Scientist: The target is a polymerase beta nucleotidyltransferase domain-containing protein from the Patescibacteria group: MNHPLSKFQNQIDQIAKDNNITYLALFGSTARGDDNADSDVDLLVNFDKRLSLLDLIQVERNFSITFNRPVDLIPQDSLNKYVKPYIVNDLITLYDQR

The starting antibody Fv, numbered sequentially along each chain, is: VH: EVQLVESGGGLVQPGGSLRLSCAASGYISKVYVDNWVRQAPGKGLEWVGMILPVVSITRYNQKFKDRFTISVDKSKNTLYLQMNSLRAEDTAVYYCARDPAGSDNVYFAYWGQGTLVTVSS VL: DIQMTQSPSSLSASVGDRVTITCRASKTIDDDLAWYQQKPGKAPKLLIYSASSLQSGVPSRFSGSGSGTDFTLTISSLQPEDFATYYCQQDDDLPLTFGQGTKVEIK

The predicted pose of the binder on its target:
């Protein structure tokens, strides 16, 4: 799988399996290639079941440690219908077991 | 508990500019969409626009798009409404409001107390 | 823009009365409707979302019904604290729009 975070692919796969992630995608500036070392990494995520807020924060932290960058982990099913289309145009798939 | 507090209202002359702030406290979700809603004295409610702060995606009531800009400073957890070329009809109480995450419907479960903007000579 | 029309514009009722407020959309909006209560000098308070779902902490005397274009807010037994103005709001399309309001006065 060829993407901006491909050097972390083994860790991405492990975190996804450990947390029942069915889909993970990169969006925002990192997906467009106009980020810098201090930019947040924006991730769109689907789980096979809804997580608690605490569990979600833990998964976000695990990705942040892995990438050594701040991560915004966003469940797709929580997005407002008027803003969601603006996110899905720039997706780069990182993990897909749907 | 989410608390939203508006500030920056006041008296301004026609043609002038003003920036309103909305500070959020309590539980913070990265998927909340924040809105500006206004109410002219003795009148009903009018939606101005929305922002998804995590990625600064905005949508506007077309009536205001050319004069009003919504922005966010994530480090301060503060939302802004920049209003330019103000007119007398912009006189209103301005509220920030937040829809709950995880719903396809947009409804405003959280409101600030409002801040009054008066546009008068 | 979707126009939301409320009726009546105002009403007077006694404590204990059943009160009905209607809201009509200029096009079908399915169940994309919310109701708010606003007291003088205060921000609106959400009562009902998705046409009929009661917001947490709102007394059960409030109920919403309808779909499509015609919606109703009902207060089954009016209380003194229900003196307020009530607004509907559609969420079918942008811009989000509100009804003009219904003022409820206690006799």
């Amino acid at each position: 799988m060829n993407h901006p975070l491909s050097k972390f692919q083994n860790q991405i796969d492990q975190i996804a399996k450990d947390n029942n992630i069915t889909y993970l995608a990169l969006f925002g500036s990192t997906a467009r290639g106009d980020d810098n070392a201090d930019s947040d990494v924006d991730l769109l995520v689907n789980f096979d079941k809804r997580l608690s807020l605490l569990d979600l924060i833990q998964v976000e932290r695990n990705f942040s440690i892995t990438f050594n960058r701040p991560v915004d982990l966003i469940p797709q099913d929580s997005l407002n219908k008027y803003v969601k289309p603006y996110i899905v145009n720039d997706l780069i798939t990182l993990y897909d077991q749907r | 508990e989410v608390q939203l507090v508006e500030s920056g209202g006041g008296l301004v002359q026609p043609g002038g500019s003003l920036r309103l702030s909305c500070a959020a406290s309590g539980y913070i979700s990265k998927v909340y969409v924040d809105n500006w809603v206004r109410q002219a004295p003795g009148k009903g409610l009018e939606w101005v626009g929305m922002i998804l702060p995590v990625v600064s995606i905005t949508r506007y009531n077309q009536k205001f798009k050319d004069r009003f800009t919504i922005s966010v400073d994530k480090s301060k957890n503060t939302l802004y409404l920049q209003m330019n070329s103000l007119r007398a009809e912009d006189t209103a109480v301005y509220y920030c409001a937040r829809d709950p995450a995880g719903s396809d419907n947009v409804y405003f479960a959280y409101w600030g107390q409002g801040t009054l903007v008066t546009v008068s000579s | 823009d979707i126009q939301m029309t409320q009726s009546p514009s105002s009403l007077s009722a006694s404590v204990g009365d059943r009160v009905t407020i209607t809201c009509r959309a200029s096009k079908t909006i399915d169940d994309d409707l919310a109701w708010y209560q606003q007291k003088p000098g205060k921000a609106p308070k959400l009562l009902i979302y998705s046409a009929s779902s009661l917001q947490s902490g709102v007394p059960s005397r409030f109920s919403g019904s309808g779909s499509g274009t015609d919606f109703t807010l009902t207060i089954s037994s009016l209380q003194p604290e229900d003196f307020a103005t009530y607004y509907c709001q559609q969420d079918d399309d942008l811009p989000l729009t509100f009804g003009q309001g219904t003022k409820v006065e206690i006799k």

What is the site like?

Colleague: The target offers an acidic patch (Asp40, Glu60, Asp72), hydrophobic residues such as Phe27, Ile74 and Ile87, and a loop from Leu79 to Val83. Antibody residues carry a VH or VL label; the rest are the target's. Every structure and binding effect here, however believable, is computed rather than measured.

Scientist: What happens with VH valine 54 to isoleucine, aspartate 99 to tyrosine and aspartate 104 to asparagine, plus VL leucine 94 to tyrosine?

Colleague: Predicted binding is much weaker. Originally, VH Val54 rests against Asp72 and Ile74, VH Asp99 hydrogen-bonds to Asn80, and VL Leu94 meets Tyr82. The variant cannot be placed reliably, so the cause stays open.

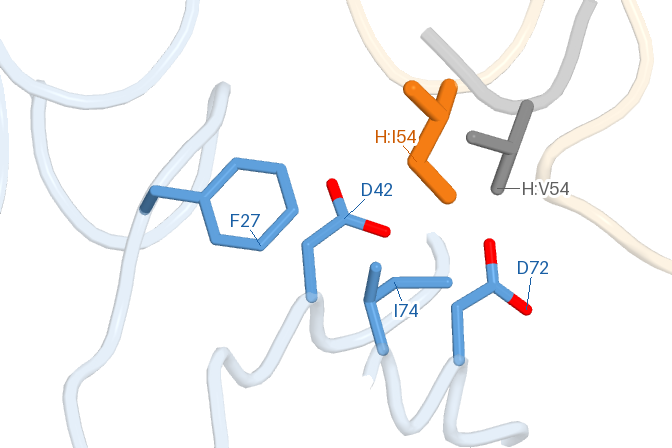
VH valine 54 to isoleucine is shown near Asp72 and Ile74, with the old side chain gray, the new orange and target residues blue. These views use one predicted model apiece and draw its polar contacts as dashes; only those that persist from model to model count as bonds in the text.

Scientist: And VL aspartate 92 to tyrosine, in CDR-L3?

Colleague: It ranks about the same, so the starting design remains the current lead. The aspartate only grazes Lys81 and Tyr82, and the tyrosine bonds to Tyr82 through its backbone, which needs no ring.

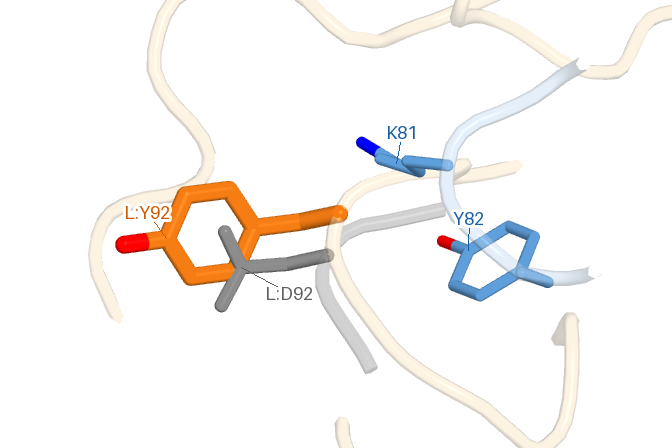
VL aspartate 92 to tyrosine appears beside Lys81 and Tyr82.

Scientist: What about VL aspartate 32 to asparagine, in CDR-L1?

Colleague: The edit is predicted to be harmless, but isn't kept. A salt bridge to Lys81 disappears, perhaps cheaply because VL Asp91 also pairs with that lysine.

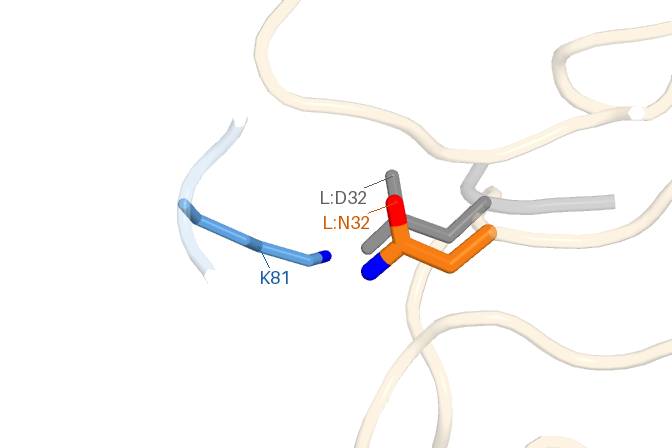
VL aspartate 32 to asparagine is shown with Lys81.

Scientist: Take VH leucine 52 to phenylalanine, isoleucine 57 to leucine and serine 103 to tyrosine, with VL aspartate 91 to isoleucine.

Colleague: Predicted binding is essentially unchanged, and the current lead stays. VH Phe52 adds contact with Leu79, and VH Tyr103 bonds to Arg50 and Asp77. However, VH Leu57 loses Ile87, and VL Ile91 cannot form the Lys81 salt bridge. Gains and losses may cancel.

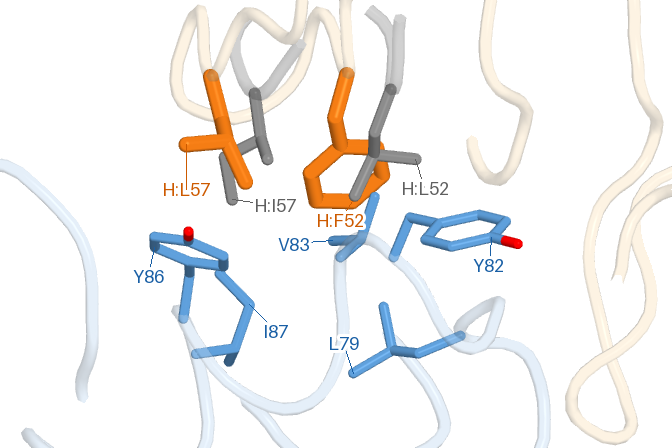
VH isoleucine 57 to leucine and leucine 52 to phenylalanine appear with Leu79, Val83 and Ile87.

Scientist: How does VH valine 31 to serine fare, in CDR-H1?

Colleague: It is expected to enhance affinity, and this design becomes the current lead. Valine merely rests against Ser78, whereas serine keeps that contact and adds a hydrogen bond, so a small polar side chain seems to suit this polar neighbour. VH Lys30 also gains a bond to the Val71 backbone.

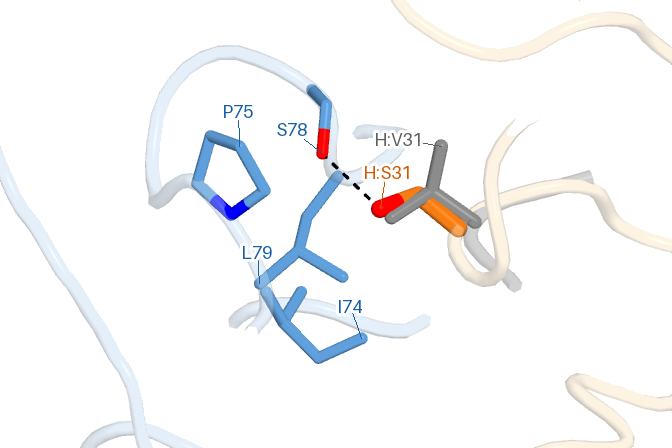
VH valine 31 to serine is shown near Pro75 and Ser78.

Scientist: What of VH lysine 30 to glutamate and aspartate 104 to glutamate, with VL aspartate 92 to isoleucine and leucine 94 to threonine?

Colleague: That design ranks far worse. VH Lys30 forms salt bridges with Glu60 and Asp72; glutamate loses both and puts negative charge beside Asp72. Repulsion plausibly outweighs the new bridge from VH Glu104 to Lys84, though no edit is isolated.

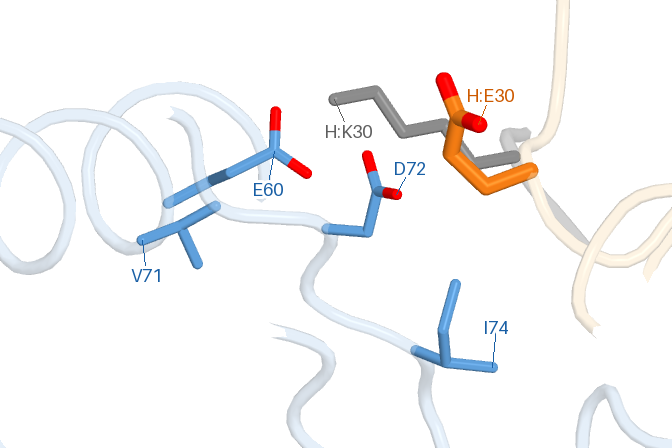
VH lysine 30 to glutamate appears with Glu60 and Asp72.

Scientist: And VL aspartate 91 to isoleucine alone, in CDR-L3?

Colleague: It is expected to reduce affinity. Backbone bonds to Lys81 and Tyr82 survive, but the Lys81 salt bridge goes. This charge apparently matters more than that of VL Asp32, and the companion edits may have masked its loss earlier.

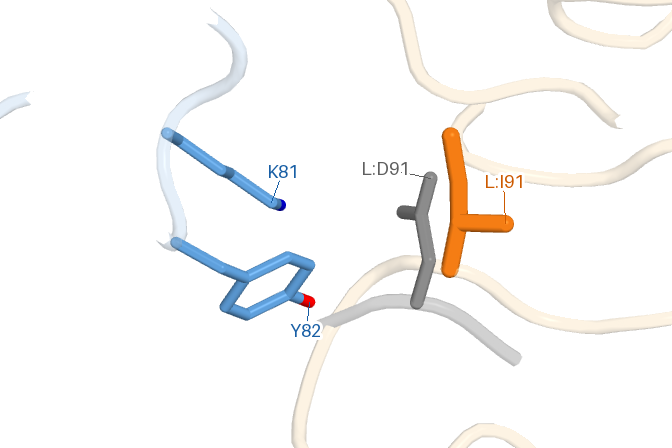
VL aspartate 91 to isoleucine is drawn beside Lys81 and Tyr82.

Scientist: Consider VH isoleucine 28 to threonine, valine 33 to threonine, proline 100 to serine and alanine 101 to valine.

Colleague: This is expected to be a stronger binder, and all four edits join the current lead. In CDR-H1, VH Val33 only brushes Asn80 and Val83, while the similarly shaped threonine hydrogen-bonds to the first and packs against the second. The other three touch the target little or not at all, although VH Asp104 gains a backbone bond to Lys81. VH Thr33 is an attractive explanation, but the credit belongs to the set.

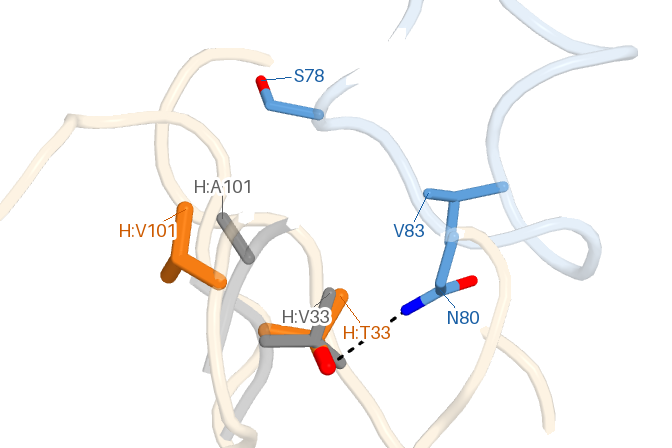
VH valine 33 to threonine and alanine 101 to valine appear with Ser78, Asn80 and Val83.

Scientist: What does VH threonine 33 to serine do?

Colleague: It is predicted to be very harmful. Serine retains a hydroxyl yet loses steady contact with both Asn80 and Val83. Threonine's methyl group probably supplies packing and helps aim the hydroxyl.

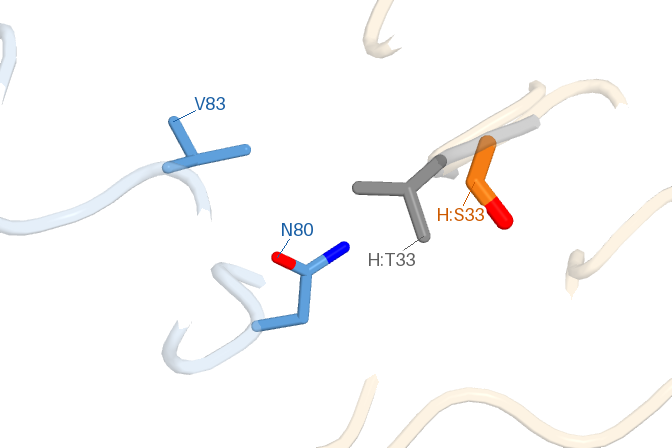
VH threonine 33 to serine is shown with Asn80 and Val83.

Scientist: How about VH tyrosine 27 to phenylalanine, serine 31 to tyrosine and isoleucine 57 to valine, plus VL aspartate 93 to arginine?

Colleague: Predicted binding is far weaker. In CDR-H1, VH Phe27 loses the tyrosine's packing against Leu53 and Ile57. VH Tyr31 reaches Leu56, Ile74 and Pro75 but gives up the Ser78 hydrogen bond. Either loss could contribute.

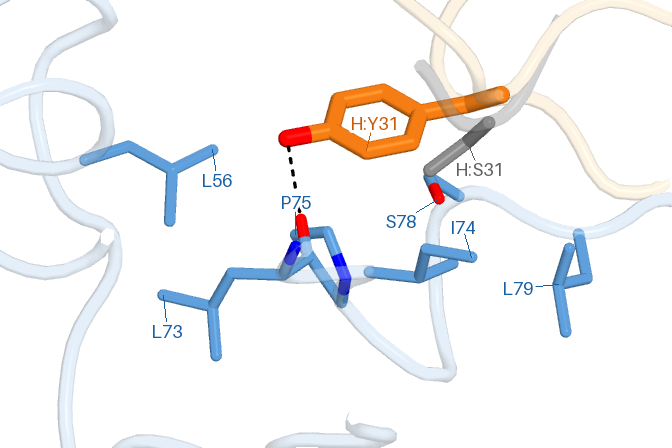
VH serine 31 to tyrosine appears among Leu56, Ile74, Pro75 and Ser78.

Scientist: And VH serine 31 to valine, isoleucine 57 to valine and valine 101 to alanine, with VL aspartate 92 to tyrosine?

Colleague: The design ranks much worse. It reverses two retained edits, and the hydrogen bonds from VH Ser31 to Ser78 and VH Thr33 to Asn80 vanish. In CDR-H2, the shorter VH Val57 also loses Val83, so the damage may be shared.

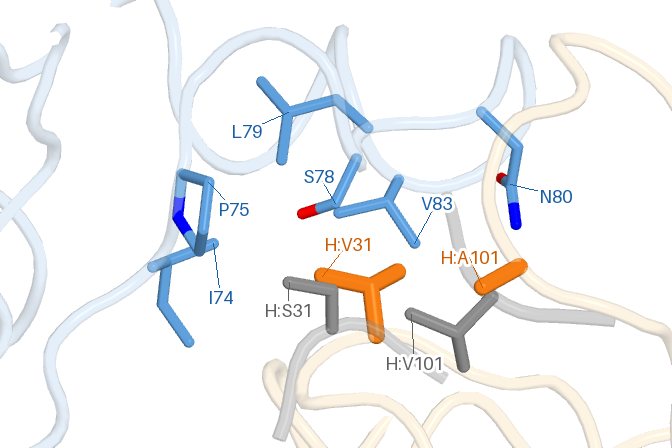
VH serine 31 to valine and valine 101 to alanine are drawn near Ser78, Asn80 and Val83.

Scientist: What about VH serine 29 to alanine, in CDR-H1?

Colleague: Predicted affinity hardly moves, and the edit isn't adopted. Both residues only skim the surface around Leu53 and Leu56, so this hydroxyl seems dispensable.

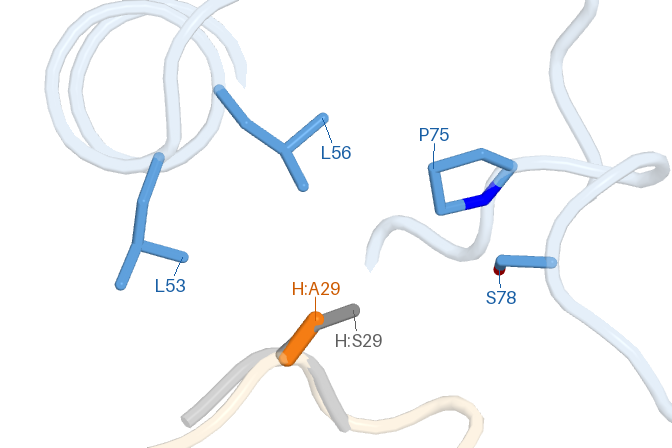
VH serine 29 to alanine is shown near Leu53 and Leu56.

Scientist: And VH lysine 30 to histidine?

Colleague: That is expected to be a weaker binder. Histidine hydrogen-bonds to Glu60 and lies against Asp72 and Ile74, but both salt bridges go. Being mostly uncharged, it probably complements the acidic patch less well.

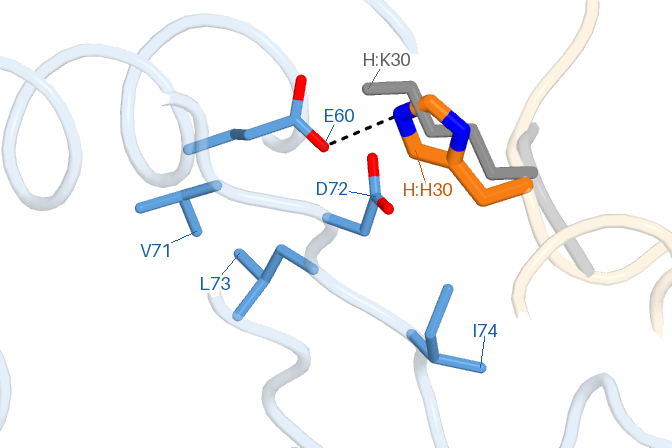
VH lysine 30 to histidine appears with Glu60, Asp72 and Ile74.

Scientist: Take VH serine 31 to arginine, leucine 52 to isoleucine and aspartate 104 to glycine, with VL aspartate 32 to glutamate.

Colleague: Together they are expected to reduce affinity sharply. VH Arg31 trades Ser78 for Ile74 and the Leu73 backbone, while VH Lys30 leaves Glu60 and Asp72 for Asp40. VH Ile52 shifts off Leu79 and Ile87, and VH Gly104, in CDR-H3, cannot pair with Lys84. VL Glu32 keeps its Lys81 bridge, making the VH edits likelier causes.

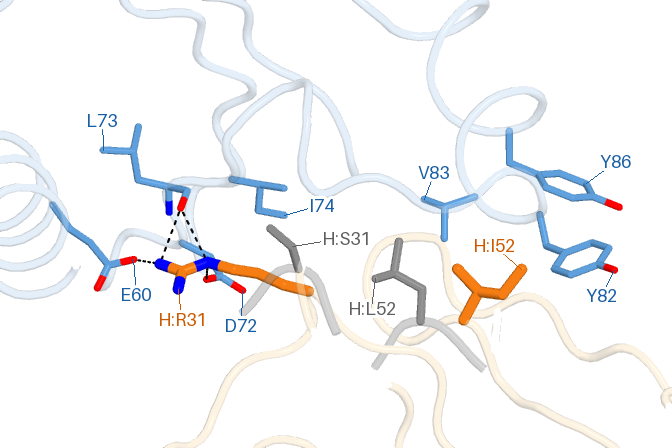
VH serine 31 to arginine and leucine 52 to isoleucine are shown with Leu73, Ile74 and Val83.

Scientist: What of VH serine 31 to phenylalanine, aspartate 104 to tryptophan and asparagine 105 to leucine, plus VL aspartate 92 to leucine?

Colleague: This ranks far worse. Both aromatic rings find packing, but VH Phe31 forfeits the Ser78 hydrogen bond and VH Trp104 the Lys84 salt bridge. The leucines scarcely reach the target. Hydrophobic bulk appears a poor substitute for those polar pairings.

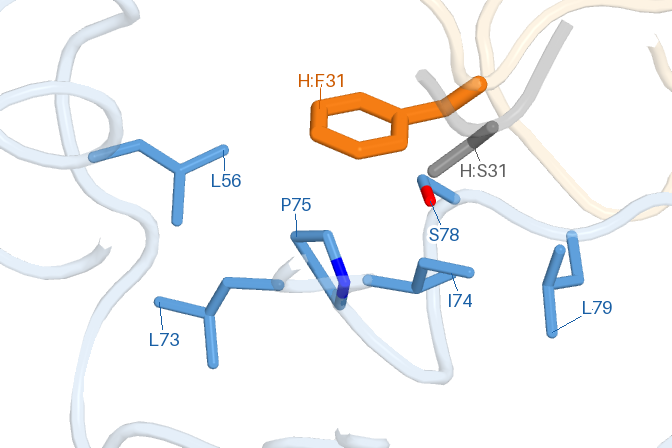
VH serine 31 to phenylalanine is drawn among Leu56, Ile74, Pro75 and Ser78.

Scientist: How about VH isoleucine 57 to alanine and valine 101 to isoleucine, with VL aspartate 91 to arginine and leucine 96 to valine?

Colleague: It is expected to be a much weaker binder. With no dependable model of this complex, only the old contacts offer clues. VL Arg91 might repel Lys81, while shortening VH Ile57 and VL Leu96 could loosen packing on Val83, Tyr86 and Tyr82.

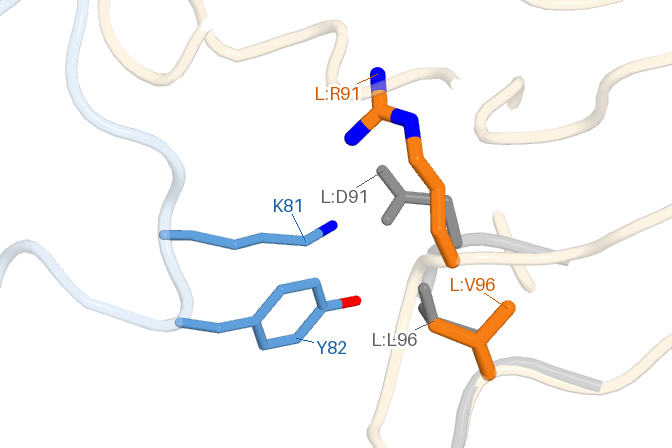
VL aspartate 91 to arginine and leucine 96 to valine are overlaid on the current lead's pose beside Lys81 and Tyr82.

Scientist: And VH threonine 33 to proline?

Colleague: The edit is predicted to be severely harmful. Proline has no hydroxyl to offer Asn80 and only grazes Val83; its ring may also constrain the backbone. Like serine, it loses both of threonine's interactions.

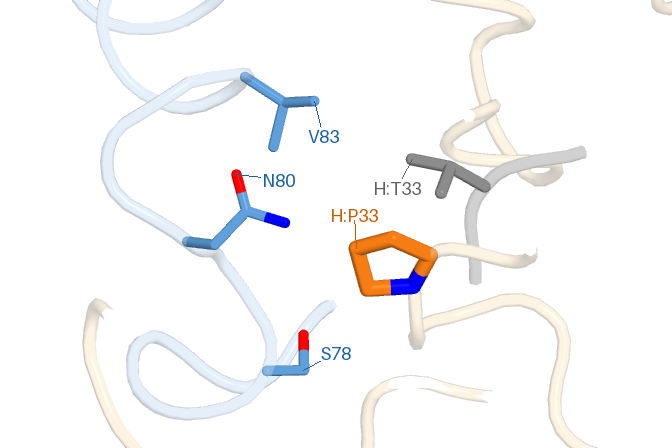
VH threonine 33 to proline appears with Ser78, Asn80 and Val83.

Scientist: Consider VH lysine 30 to arginine, serine 31 to arginine and aspartate 104 to glycine, plus VL aspartate 93 to arginine.

Colleague: Predicted binding is much weaker. VH Arg30 pairs with Asp40 and Asp72, and VH Arg31 with Glu60, yet the Ser78 hydrogen bond and Lys84 bridge are gone. Those losses may matter, though the contacts don't fully explain so large a drop.

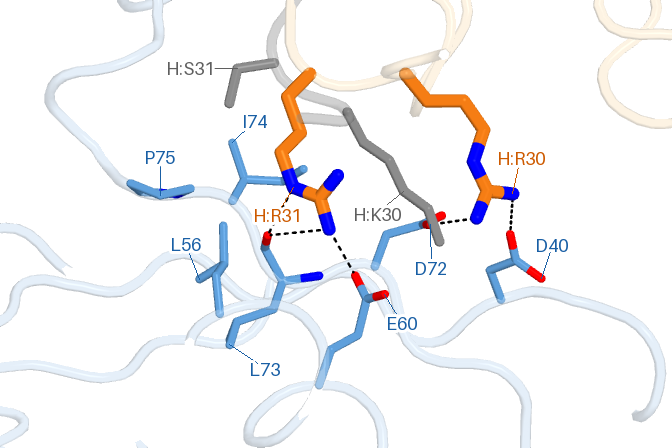
VH serine 31 to arginine and lysine 30 to arginine are shown with Asp40, Glu60 and Asp72.

Scientist: Which design comes out best overall?

Colleague: The current lead, carrying VH Thr28, Ser31, Thr33, Ser100 and Val101, ranks far better than the start: VH: EVQLVESGGGLVQPGGSLRLSCAASGYTSKSYTDNWVRQAPGKGLEWVGMILPVVSITRYNQKFKDRFTISVDKSKNTLYLQMNSLRAEDTAVYYCARDSVGSDNVYFAYWGQGTLVTVSS VL: DIQMTQSPSSLSASVGDRVTITCRASKTIDDDLAWYQQKPGKAPKLLIYSASSLQSGVPSRFSGSGSGTDFTLTISSLQPEDFATYYCQQDDDLPLTFGQGTKVEIK

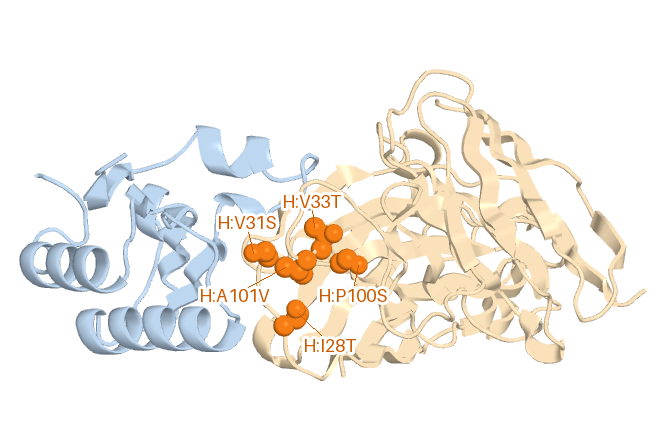
The whole final complex shows the target pale blue, the binder pale orange and side chains that differ from the start as orange spheres.

Scientist: So what does this target want from a binder?

Colleague: The predictions favor a positive lysine at VH 30 for Glu60 and Asp72, a small hydrogen-bonding serine at VH 31 for Ser78, threonine at VH 33 for both Asn80 and Val83, and a negative aspartate at VL 91 for Lys81. Single edits support each. Less directly, they favor VH Tyr27 against Leu53 and Ile57, an acid at VH 104 for Lys84, hydrophobic CDR-H2 residues over Phe27, Ile74 and Val83, and VL Leu94 and Leu96 around Tyr82.

VH 29, VL 32 and VL 92 tolerate the single edits tried. The predictions argue against removing the key charges or putting serine or proline at VH 33. Every design with a bulky residue at VH 31 also ranks far worse, though always alongside other edits.